How does a small helical protein hold a surface that is greasy in one place and charged right beside it? The target, a DUF6817 domain-containing protein from Burkholderiaceae, offers a mostly helical site where leucine, isoleucine and alanine lie among acidic, basic and uncharged polar side chains. Covering hydrocarbon generally pays, but a polar group stripped of water needs a new partner.

The target sequence is: MSTTVEILSSSVTSIAPILAFLRARGAAKIDHSGTKLLNHLLGTYDILDHAGAPEHVALAGLIHSVFGTSAFEHTVCRWDEAPLVAELAGEQAARLSLLFCRLDRRVSTINGLISGRRSDPIDRITRDALPLSPDEVVALAWLEAANLLEQNALASAPALARGARAWGMVGPHGFRVFAMRTEDELLASDRPG

The starting binder, 63 residues forming two helices and an acidic tail, is: SLNRAFLNKMRALRQEHNANGGDEDDYEAKMQALIDKFEALQAAQEAAGDDDDDDEGDFSEFA

In silico complex, binder last:
Amino acid sequence: MSTTVEILSSSVTSIAPILAFLRARGAAKIDHSGTKLLNHLLGTYDILDHAGAPEHVALAGLIHSVFGTSAFEHTVCRWDEAPLVAELAGEQAARLSLLFCRLDRRVSTINGLISGRRSDPIDRITRDALPLSPDEVVALAWLEAANLLEQNALASAPALARGARAWGMVGPHGFRVFAMRTEDELLASDRPG
Amino acid sequence: SLNRAFLNKMRALRQEHNANGGDEDDYEAKMQALIDKFEALQAAQEAAGDDDDDDEGDFSEFA
Repeated sequence: MSTTVEILSSSVTSIAPILAFLRARGAAKIDHSGTKLLNHLLGTYDILDHAGAPEHVALAGLIHSVFGTSAFEHTVCRWDEAPLVAELAGEQAARLSLLFCRLDRRVSTINGLISGRRSDPIDRITRDALPLSPDEVVALAWLEAANLLEQNALASAPALARGARAWGMVGPHGFRVFAMRTEDELLASDRPG
Repeated sequence: SLNRAFLNKMRALRQEHNANGGDEDDYEAKMQALIDKFEALQAAQEAAGDDDDDDEGDFSEFA
């Protein structure tokens, strides 16, 4: 049945090659927020996919920290490996991962941008301005909201928390692995109940 | 698709672990086994040249 197979126009329809790459680079053994990096990356992907994010945004979730961020010192890729990441996950996902890894004060910058405040994105490596298009701001906001939600840290970024609700990451259509928590519990941070 | 089947199994493992507060080492072993099976099935599918998606099989045999 050639049913509504949404003709997946790209070789990235399977995440298996990306997982194999991440595992080969040690993501399954790197500690992250009380679990392993690979688990966090998979959880971020799953939140974005479940919420209906564009495929490239969801794939960016799977690789979002591979180049390292200011908040997480371990890296699985050098900056000059961006073409490899693009081959594995697509050009758009690789670009989002680069931006995610380069942003200085990423959470406050993105949270500020979506709340209408003037926030000057800075490349943490070069210290130069890191201009973001409106589409990139939206994609990074989805990515950051899912990243924080996966770590039960979304309450630390109120505008992103409101966005996550509006975008379907939290609530009746939210990520099922967190279904045992109410919307309020997710937004109030991870506290024993 | 194989990707969808893997995601469903992965979600079930995560949900069980979160709900039960299970042993982290056991959860990680189960997740690694699931990923191993997914990678093997994907590699086998590509080796067979089976790119035609006329019929989405049920791959719920994952671990």

Every structure and binding outcome here comes from computational prediction, and none is measured. Each trial modifies the incumbent, the best design so far, and is compared with it.

## Trial 1: Positions 15 and 42

How would you characterise the impact of glutamine 15 to aspartate, with glutamine 42 to arginine, on the bound state? The modelled bound state is greatly destabilised. In the incumbent, Gln15 on the first helix rests against target Val177, while Gln42 on the second hydrogen-bonds to target Ser14 and touches Ala16. With charges at both positions, the binder has no reliable placement, and we cannot say which replacement is responsible. Both are dropped.

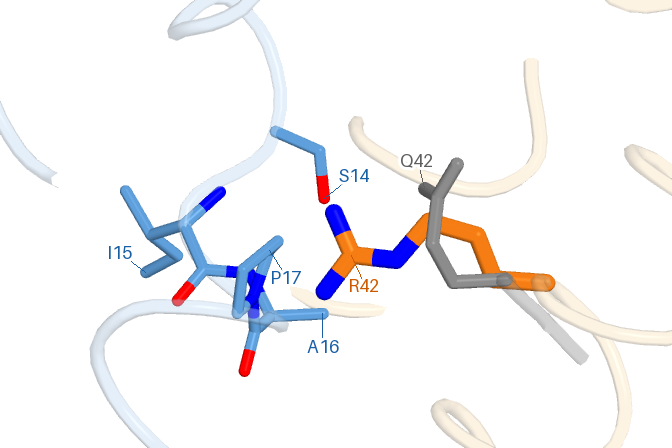
Glutamine 42 to arginine, overlaid on the earlier pose, with the old side chain gray, the new one orange and target Ser14, Ile15, Ala16 and Pro17 blue. Dashes in these pictures mark polar contacts in a single prediction; only those that persist from model to model count as bonds in the text.

## Trial 2: Positions 14 and 35

If the incumbent acquires arginine 14 to serine and isoleucine 35 to arginine, which direction does binding move? Steeply downward, the prediction says. Binder Arg14 pairs with target Glu150, hydrogen-bonds to the Asn39 backbone and touches Val177; binder Ile35 lies against target Arg23. The variant cannot be placed with confidence and is discarded. Serine may lack the reach, or the new arginine may repel Arg23.

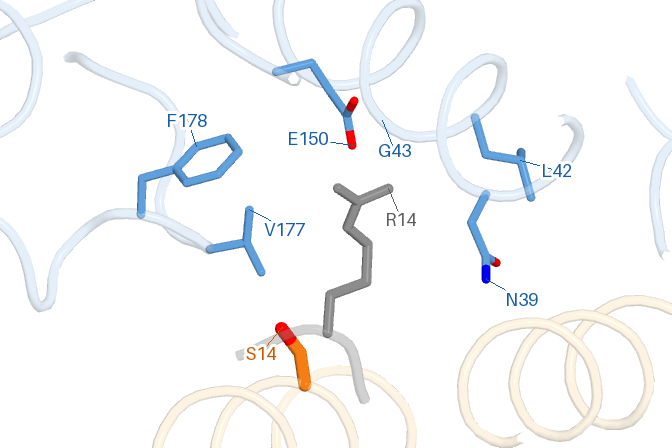
Arginine 14 to serine, overlaid on the earlier pose, near target Asn39, Glu150 and Val177.

## Trial 3: Position 39

Might you tell me whether glutamate 39 to aspartate makes a weaker binder? Yes, it is predicted to be far weaker. On the second helix, Glu39 forms a salt bridge with target Arg23, lies against Ala20 and hydrogen-bonds to that residue's backbone. Aspartate keeps the charge but yields no dependable pose, so being one carbon shorter plausibly matters. The incumbent stays.

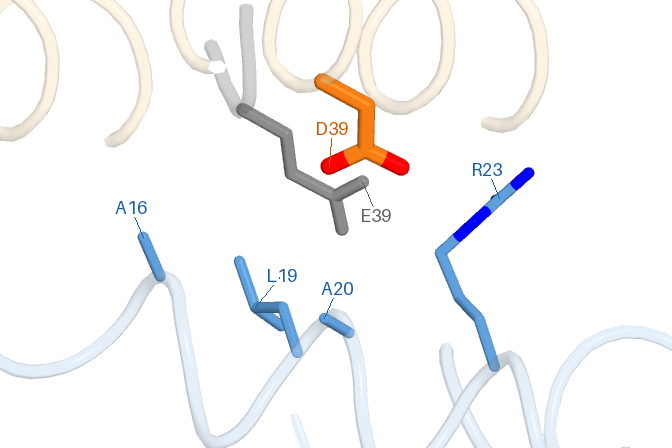
Glutamate 39 to aspartate, beside target Ala20 and Arg23.

## Trial 4: Position 27

What is the effect of tyrosine 27 to leucine? Unfavourable: predicted binding suffers, and tyrosine stays. This second-helix residue only grazes target Asn39, yet with leucine there the binder's placement becomes uncertain. So faint a contact does not explain the loss.

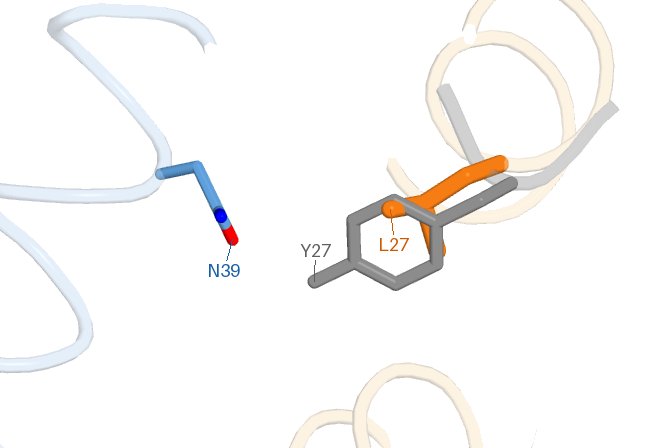
Tyrosine 27 to leucine, beside target Asn39.

## Trial 5: Position 3

Is asparagine 3 to glutamine harmful or helpful to the complex? Helpful, by prediction, and this variant becomes the incumbent. Early in the first helix, Asn3 hydrogen-bonds to the backbone of target Thr13 and Ile15; Gln3 keeps the Ile15 bond. Elsewhere, binder Glu28 gains hydrogen bonds to target Thr35 and Asn39, and binder Ile35 meets target Leu38, although binder Gln42 leaves target Ser14. The longer amide may let the second helix settle more comfortably.

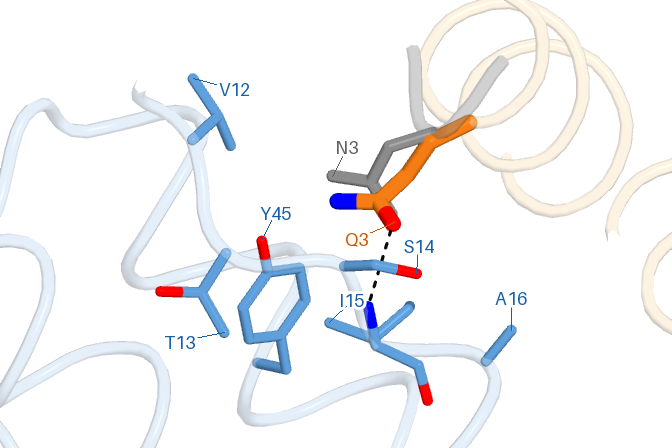
Asparagine 3 to glutamine, near target Thr13, Ser14 and Ile15.

## Trial 6: Positions 3 and 14

What happens to the bound state with glutamine 3 to asparagine and arginine 14 to tyrosine? It is strongly destabilised in the model, so neither is kept. Binder position 14 trades its salt bridge with target Glu150 for packing against Asn39, Arg176 and Val177. The pose shifts, and the second helix's recent gains disappear. Restoring Asn3 presumably costs something, and losing the positive charge may add to it.

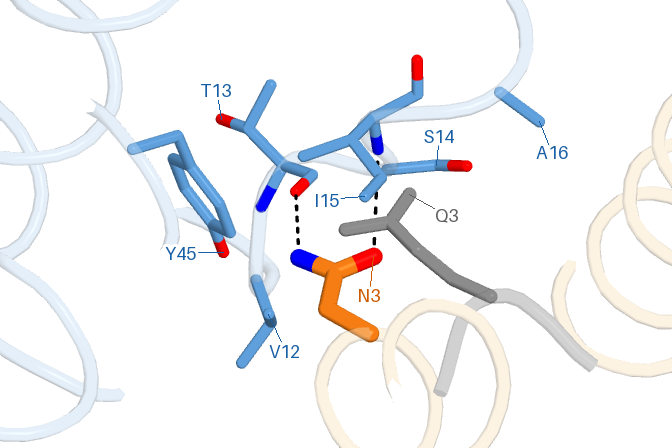
Glutamine 3 to asparagine, near target Thr13, Ser14 and Ile15.

## Trial 7: Positions 28 and 39

Suppose the incumbent takes glutamate 28 to serine and glutamate 39 to leucine: which way does binding go? Upward, as computed, and both are carried forward. Binder Ser28 keeps the hydrogen bond to target Asn39 but releases Thr35 and Lys36. Binder Leu39 gives up the salt bridge with target Arg23 and covers Ala16 and Ala20. Their methyl groups plausibly suit a hydrocarbon neighbour, which would also fit aspartate's poor showing, though neither replacement can claim the gain alone.

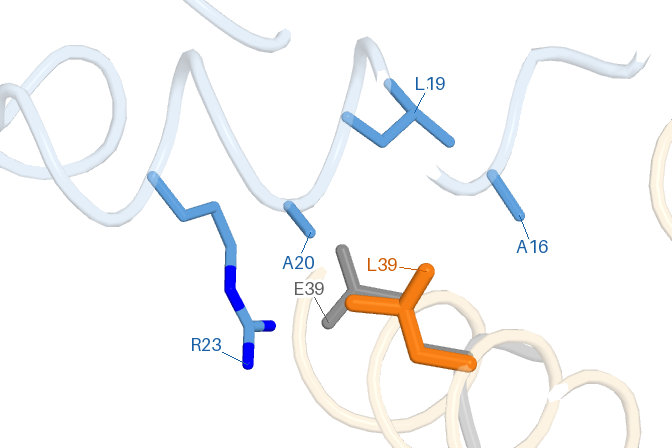
Glutamate 39 to leucine, near target Ala16, Ala20 and Arg23.

## Trial 8: Position 27

Does tyrosine 27 to arginine make this a weaker binder? Not weaker, just about equivalent in the prediction, so the incumbent stays. Tyrosine brushes target Thr35 and Asn39, and arginine brushes only Thr35. Perhaps this peripheral position accepts a long side chain with a polar tip more readily than leucine.

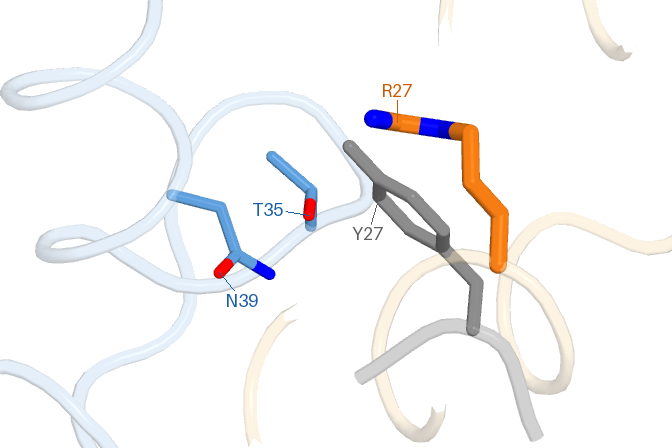
Tyrosine 27 to arginine, beside target Thr35 and Asn39.

## Trial 9: Positions 7 and 38

How would you describe the effect of leucine 7 to valine with phenylalanine 38 to leucine? Favourable: modelled binding improves, giving a new incumbent. Binder Leu7 leans on target Tyr45, which Val7 scarcely reaches. Binder Phe38 covers target Ile15, Ala16 and Leu19, while leucine keeps only Ala16. However, binder Tyr27 now rests on target Asn39, and binder Ile35 on target Leu19. Less bulk in one place may allow a closer fit in another.

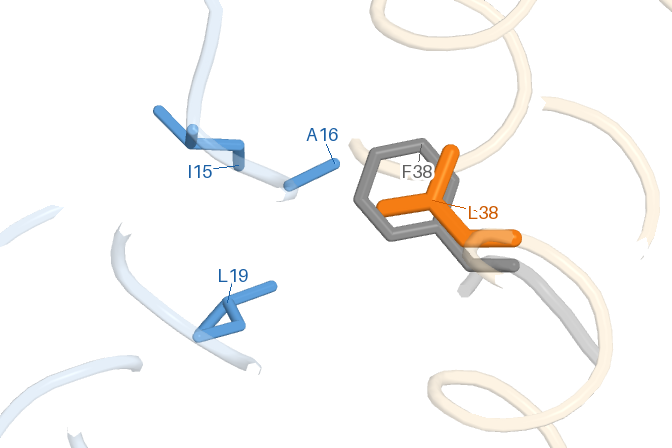
Phenylalanine 38 to leucine, beside target Ile15, Ala16 and Leu19.

## Trial 10: Positions 6 and 38

Are phenylalanine 6 to proline and leucine 38 to valine harmful or helpful? Very harmful to the predicted complex, which has no convincing arrangement; both are rejected. Binder Phe6 covers the hydrophobic patch of target Ile15, Leu19 and Leu42, and binder Leu38 touches target Ala16. Proline removes the ring and tends to disrupt helices, while valine shortens the reach. Either could contribute.

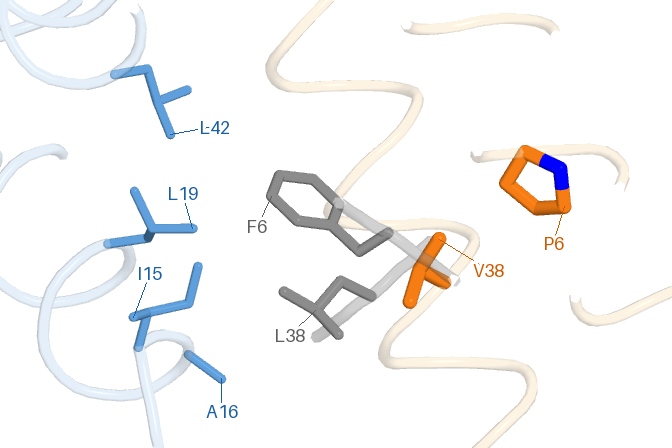
Phenylalanine 6 to proline and leucine 38 to valine, overlaid on the earlier pose, near target Ile15, Ala16, Leu19 and Leu42.

## Trial 11: Position 61

What does glutamate 61 to aspartate do to the bound state? The computed state is essentially unaltered, and the incumbent remains. Neither residue makes lasting contact with the target from the tail, so the shortening that is costly at binder position 39 apparently has nothing to disturb here.

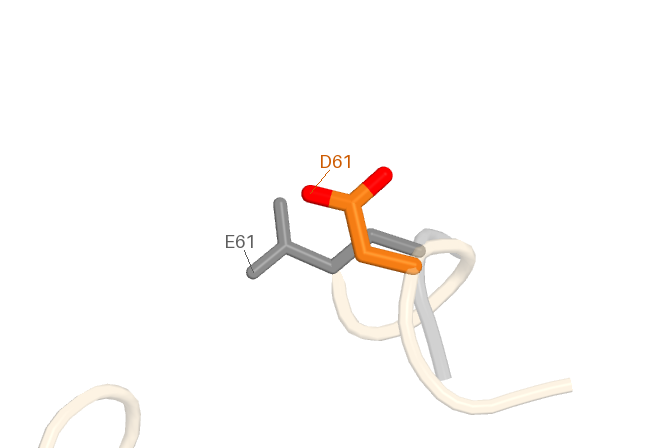
Glutamate 61 to aspartate, with no target residue close enough to draw.

## Trial 12: Positions 38 and 52

Given leucine 38 to phenylalanine and aspartate 52 to serine, where does binding move? Probably nowhere; the prediction stays flat, and neither is adopted. Binder Phe38 regains target Ile15 and Leu19, while tail position 52 has no steady partner either way. More contact need not mean more affinity. This also hints that Val7 matters more than the leucine in trial 9.

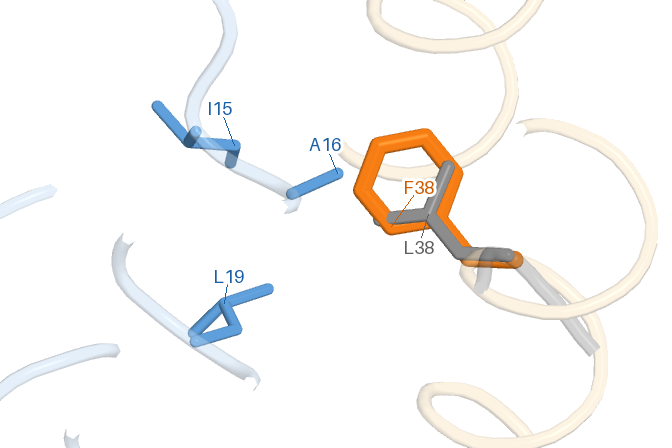
Leucine 38 to phenylalanine, beside target Ile15, Ala16 and Leu19.

## Trial 13: Position 14

Would you say arginine 14 to histidine weakens the binder? Yes, severely, according to the model. In this incumbent, Arg14 lies against target Gly43 and forms a salt bridge with Asp46. Histidine instead hydrogen-bonds to target Thr35 and Asn39, in a different pose. Shorter and mostly uncharged, it probably cannot sustain the ion pair. Arginine stays.

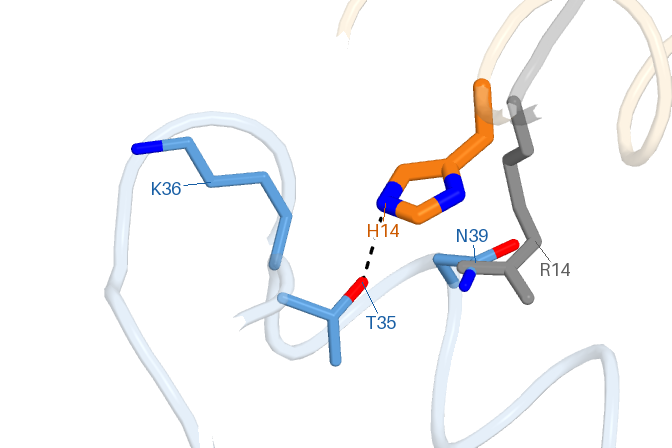
Arginine 14 to histidine, with the old binder overlaid on the new pose, near target Thr35, Lys36 and Asn39.

## Trial 14: Position 28

What effect does serine 28 to aspartate have? Neutral: expected binding is about the same, and serine is retained. Both small side chains hydrogen-bond to target Asn39, whose neutral amide seems indifferent to its partner's charge.

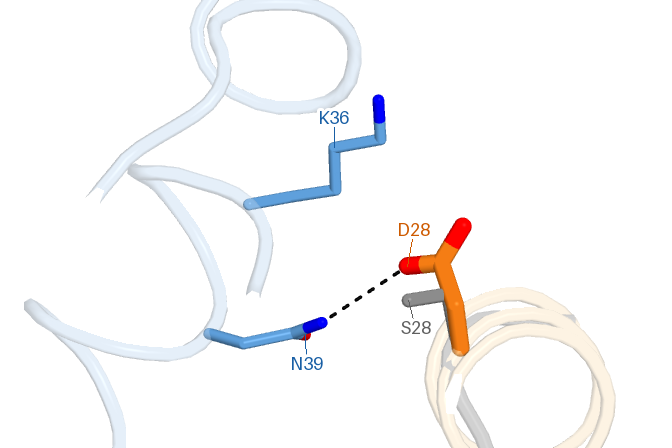
Serine 28 to aspartate, beside target Lys36 and Asn39.

## Trial 15: Positions 14 and 36

Do arginine 14 to asparagine and aspartate 36 to glutamine harm the complex or help it? They harm the modelled complex greatly and are dropped. The binder sits differently, with Asn14 hydrogen-bonding to target Asn39 and no longer engaging Asp46. On the second helix, Asp36 pairs with target Arg23, whereas Gln36 finds no steady partner. Each helix loses a salt bridge, and their costs cannot be separated.

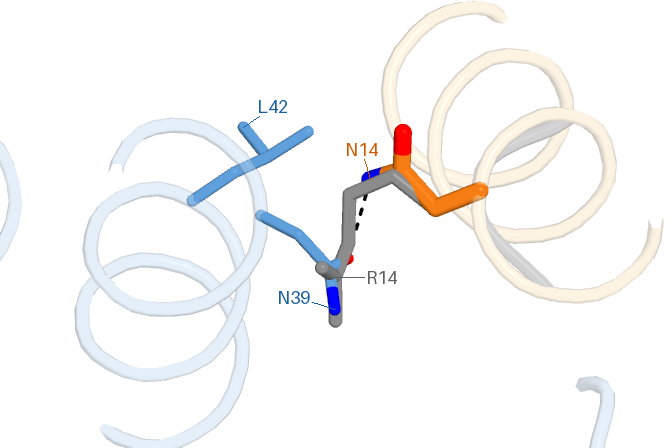
Arginine 14 to asparagine, with the old binder overlaid on the new pose, near target Asn39 and Leu42.

## Trial 16: Positions 14 and 24

How does the bound state respond to arginine 14 to tyrosine with glutamate 24 to aspartate? It is predicted to be heavily destabilised, so the incumbent holds. Tyrosine cannot reproduce the salt bridge to target Asp46, and shortening binder Glu24 may break its hydrogen bond to target Thr35. Without a trustworthy pose, both explanations remain inferences.

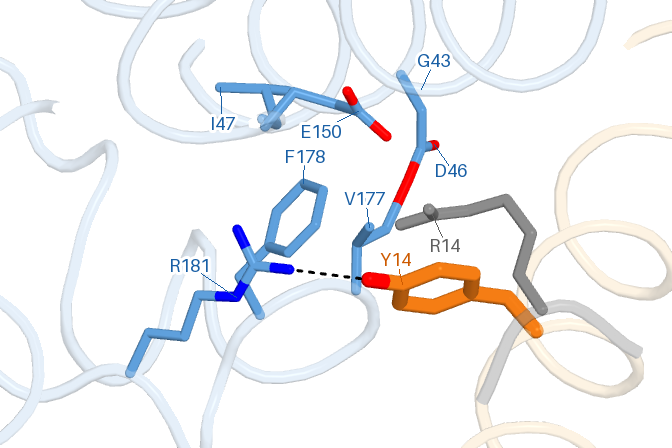
Arginine 14 to tyrosine, near target Gly43, Asp46 and Glu150.

## Trial 17: Position 32

If the incumbent acquires glutamine 32 to aspartate, which way does binding move? The prediction stays roughly level, and glutamine is kept. From the second helix, Gln32 hydrogen-bonds to target Arg23, and Asp32 does so through its backbone. The added charge makes no salt bridge, which may be why it brings no benefit.

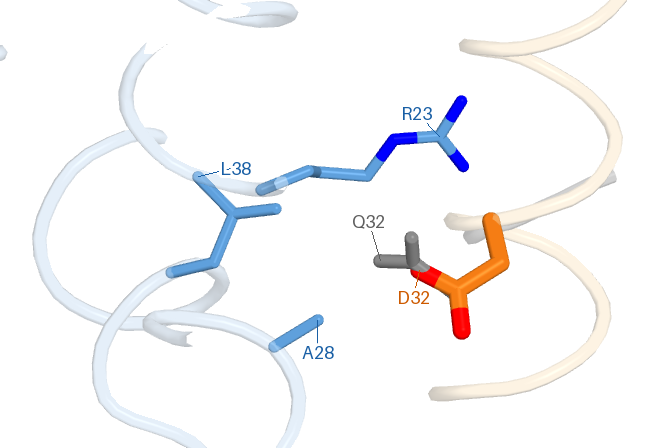
Glutamine 32 to aspartate, near target Arg23, Ala28 and Leu38.

## Trial 18: Position 11

Can you tell me whether arginine 11 to asparagine makes a weaker binder? Not weaker, just comparable as modelled, so the incumbent stands. On the first helix, Arg11 forms salt bridges with target Asp46 and Asp49. Asn11 loses these but hydrogen-bonds to Asp46 and still touches His50, while binder Val7 gains contact with target Tyr45. These contacts may compensate, especially with binder Arg14 still nearby.

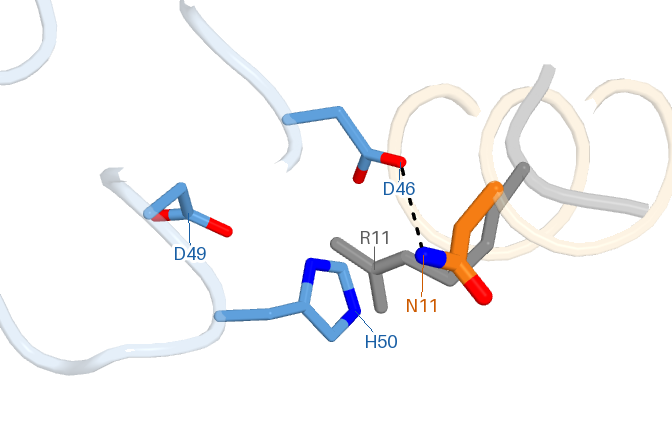
Arginine 11 to asparagine, near target Asp46, Asp49 and His50.

## What this target wants

The best design overall comes from trial 9. It differs from the start by Gln3, Val7, Ser28, Leu38 and Leu39, and is predicted to bind far better, with a confidently modelled interface.

Its sequence is: SLQRAFVNKMRALRQEHNANGGDEDDYSAKMQALIDKLLALQAAQEAAGDDDDDDEGDFSEFA

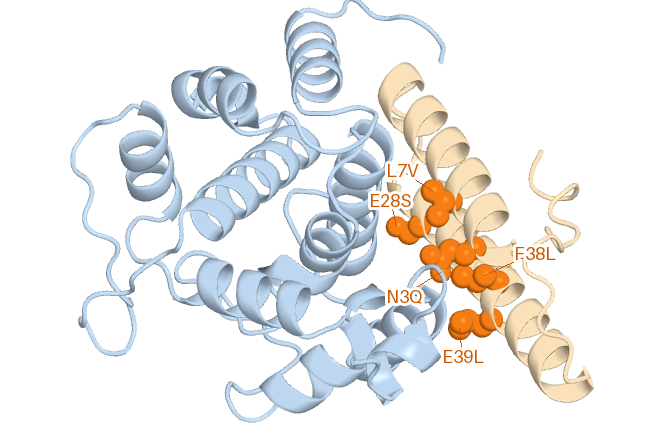
The whole final complex, with the target pale blue, the binder pale orange and side chains that differ from the start as orange spheres.

On the binder's first helix, the predictions favour glutamine at position 3, bonding to the target backbone, and a long, positive side chain at 14, facing target Asp46. Every variant lacking Arg14 fares far worse, though only histidine is tried as a lone replacement. Position 11 manages with a neutral amide.

For the target's hydrophobic patch, they favour nonpolar cover from binder Phe6, Met31 and Ile35, with leucine or phenylalanine at 38. Valine at 7 and leucine at 39, the latter over target Ala16 and Ala20, are supported only through paired replacements. Around the patch, the favoured design keeps a small hydrogen-bonding residue at 28 for target Asn39, binder Glu24 for target Thr35, and binder Asp36 for target Arg23.

The predictions argue against aspartate at binder position 39, leucine at 27, removing Arg14 and, less directly, proline at 6. The replacements tried in the tail appear to offer nothing.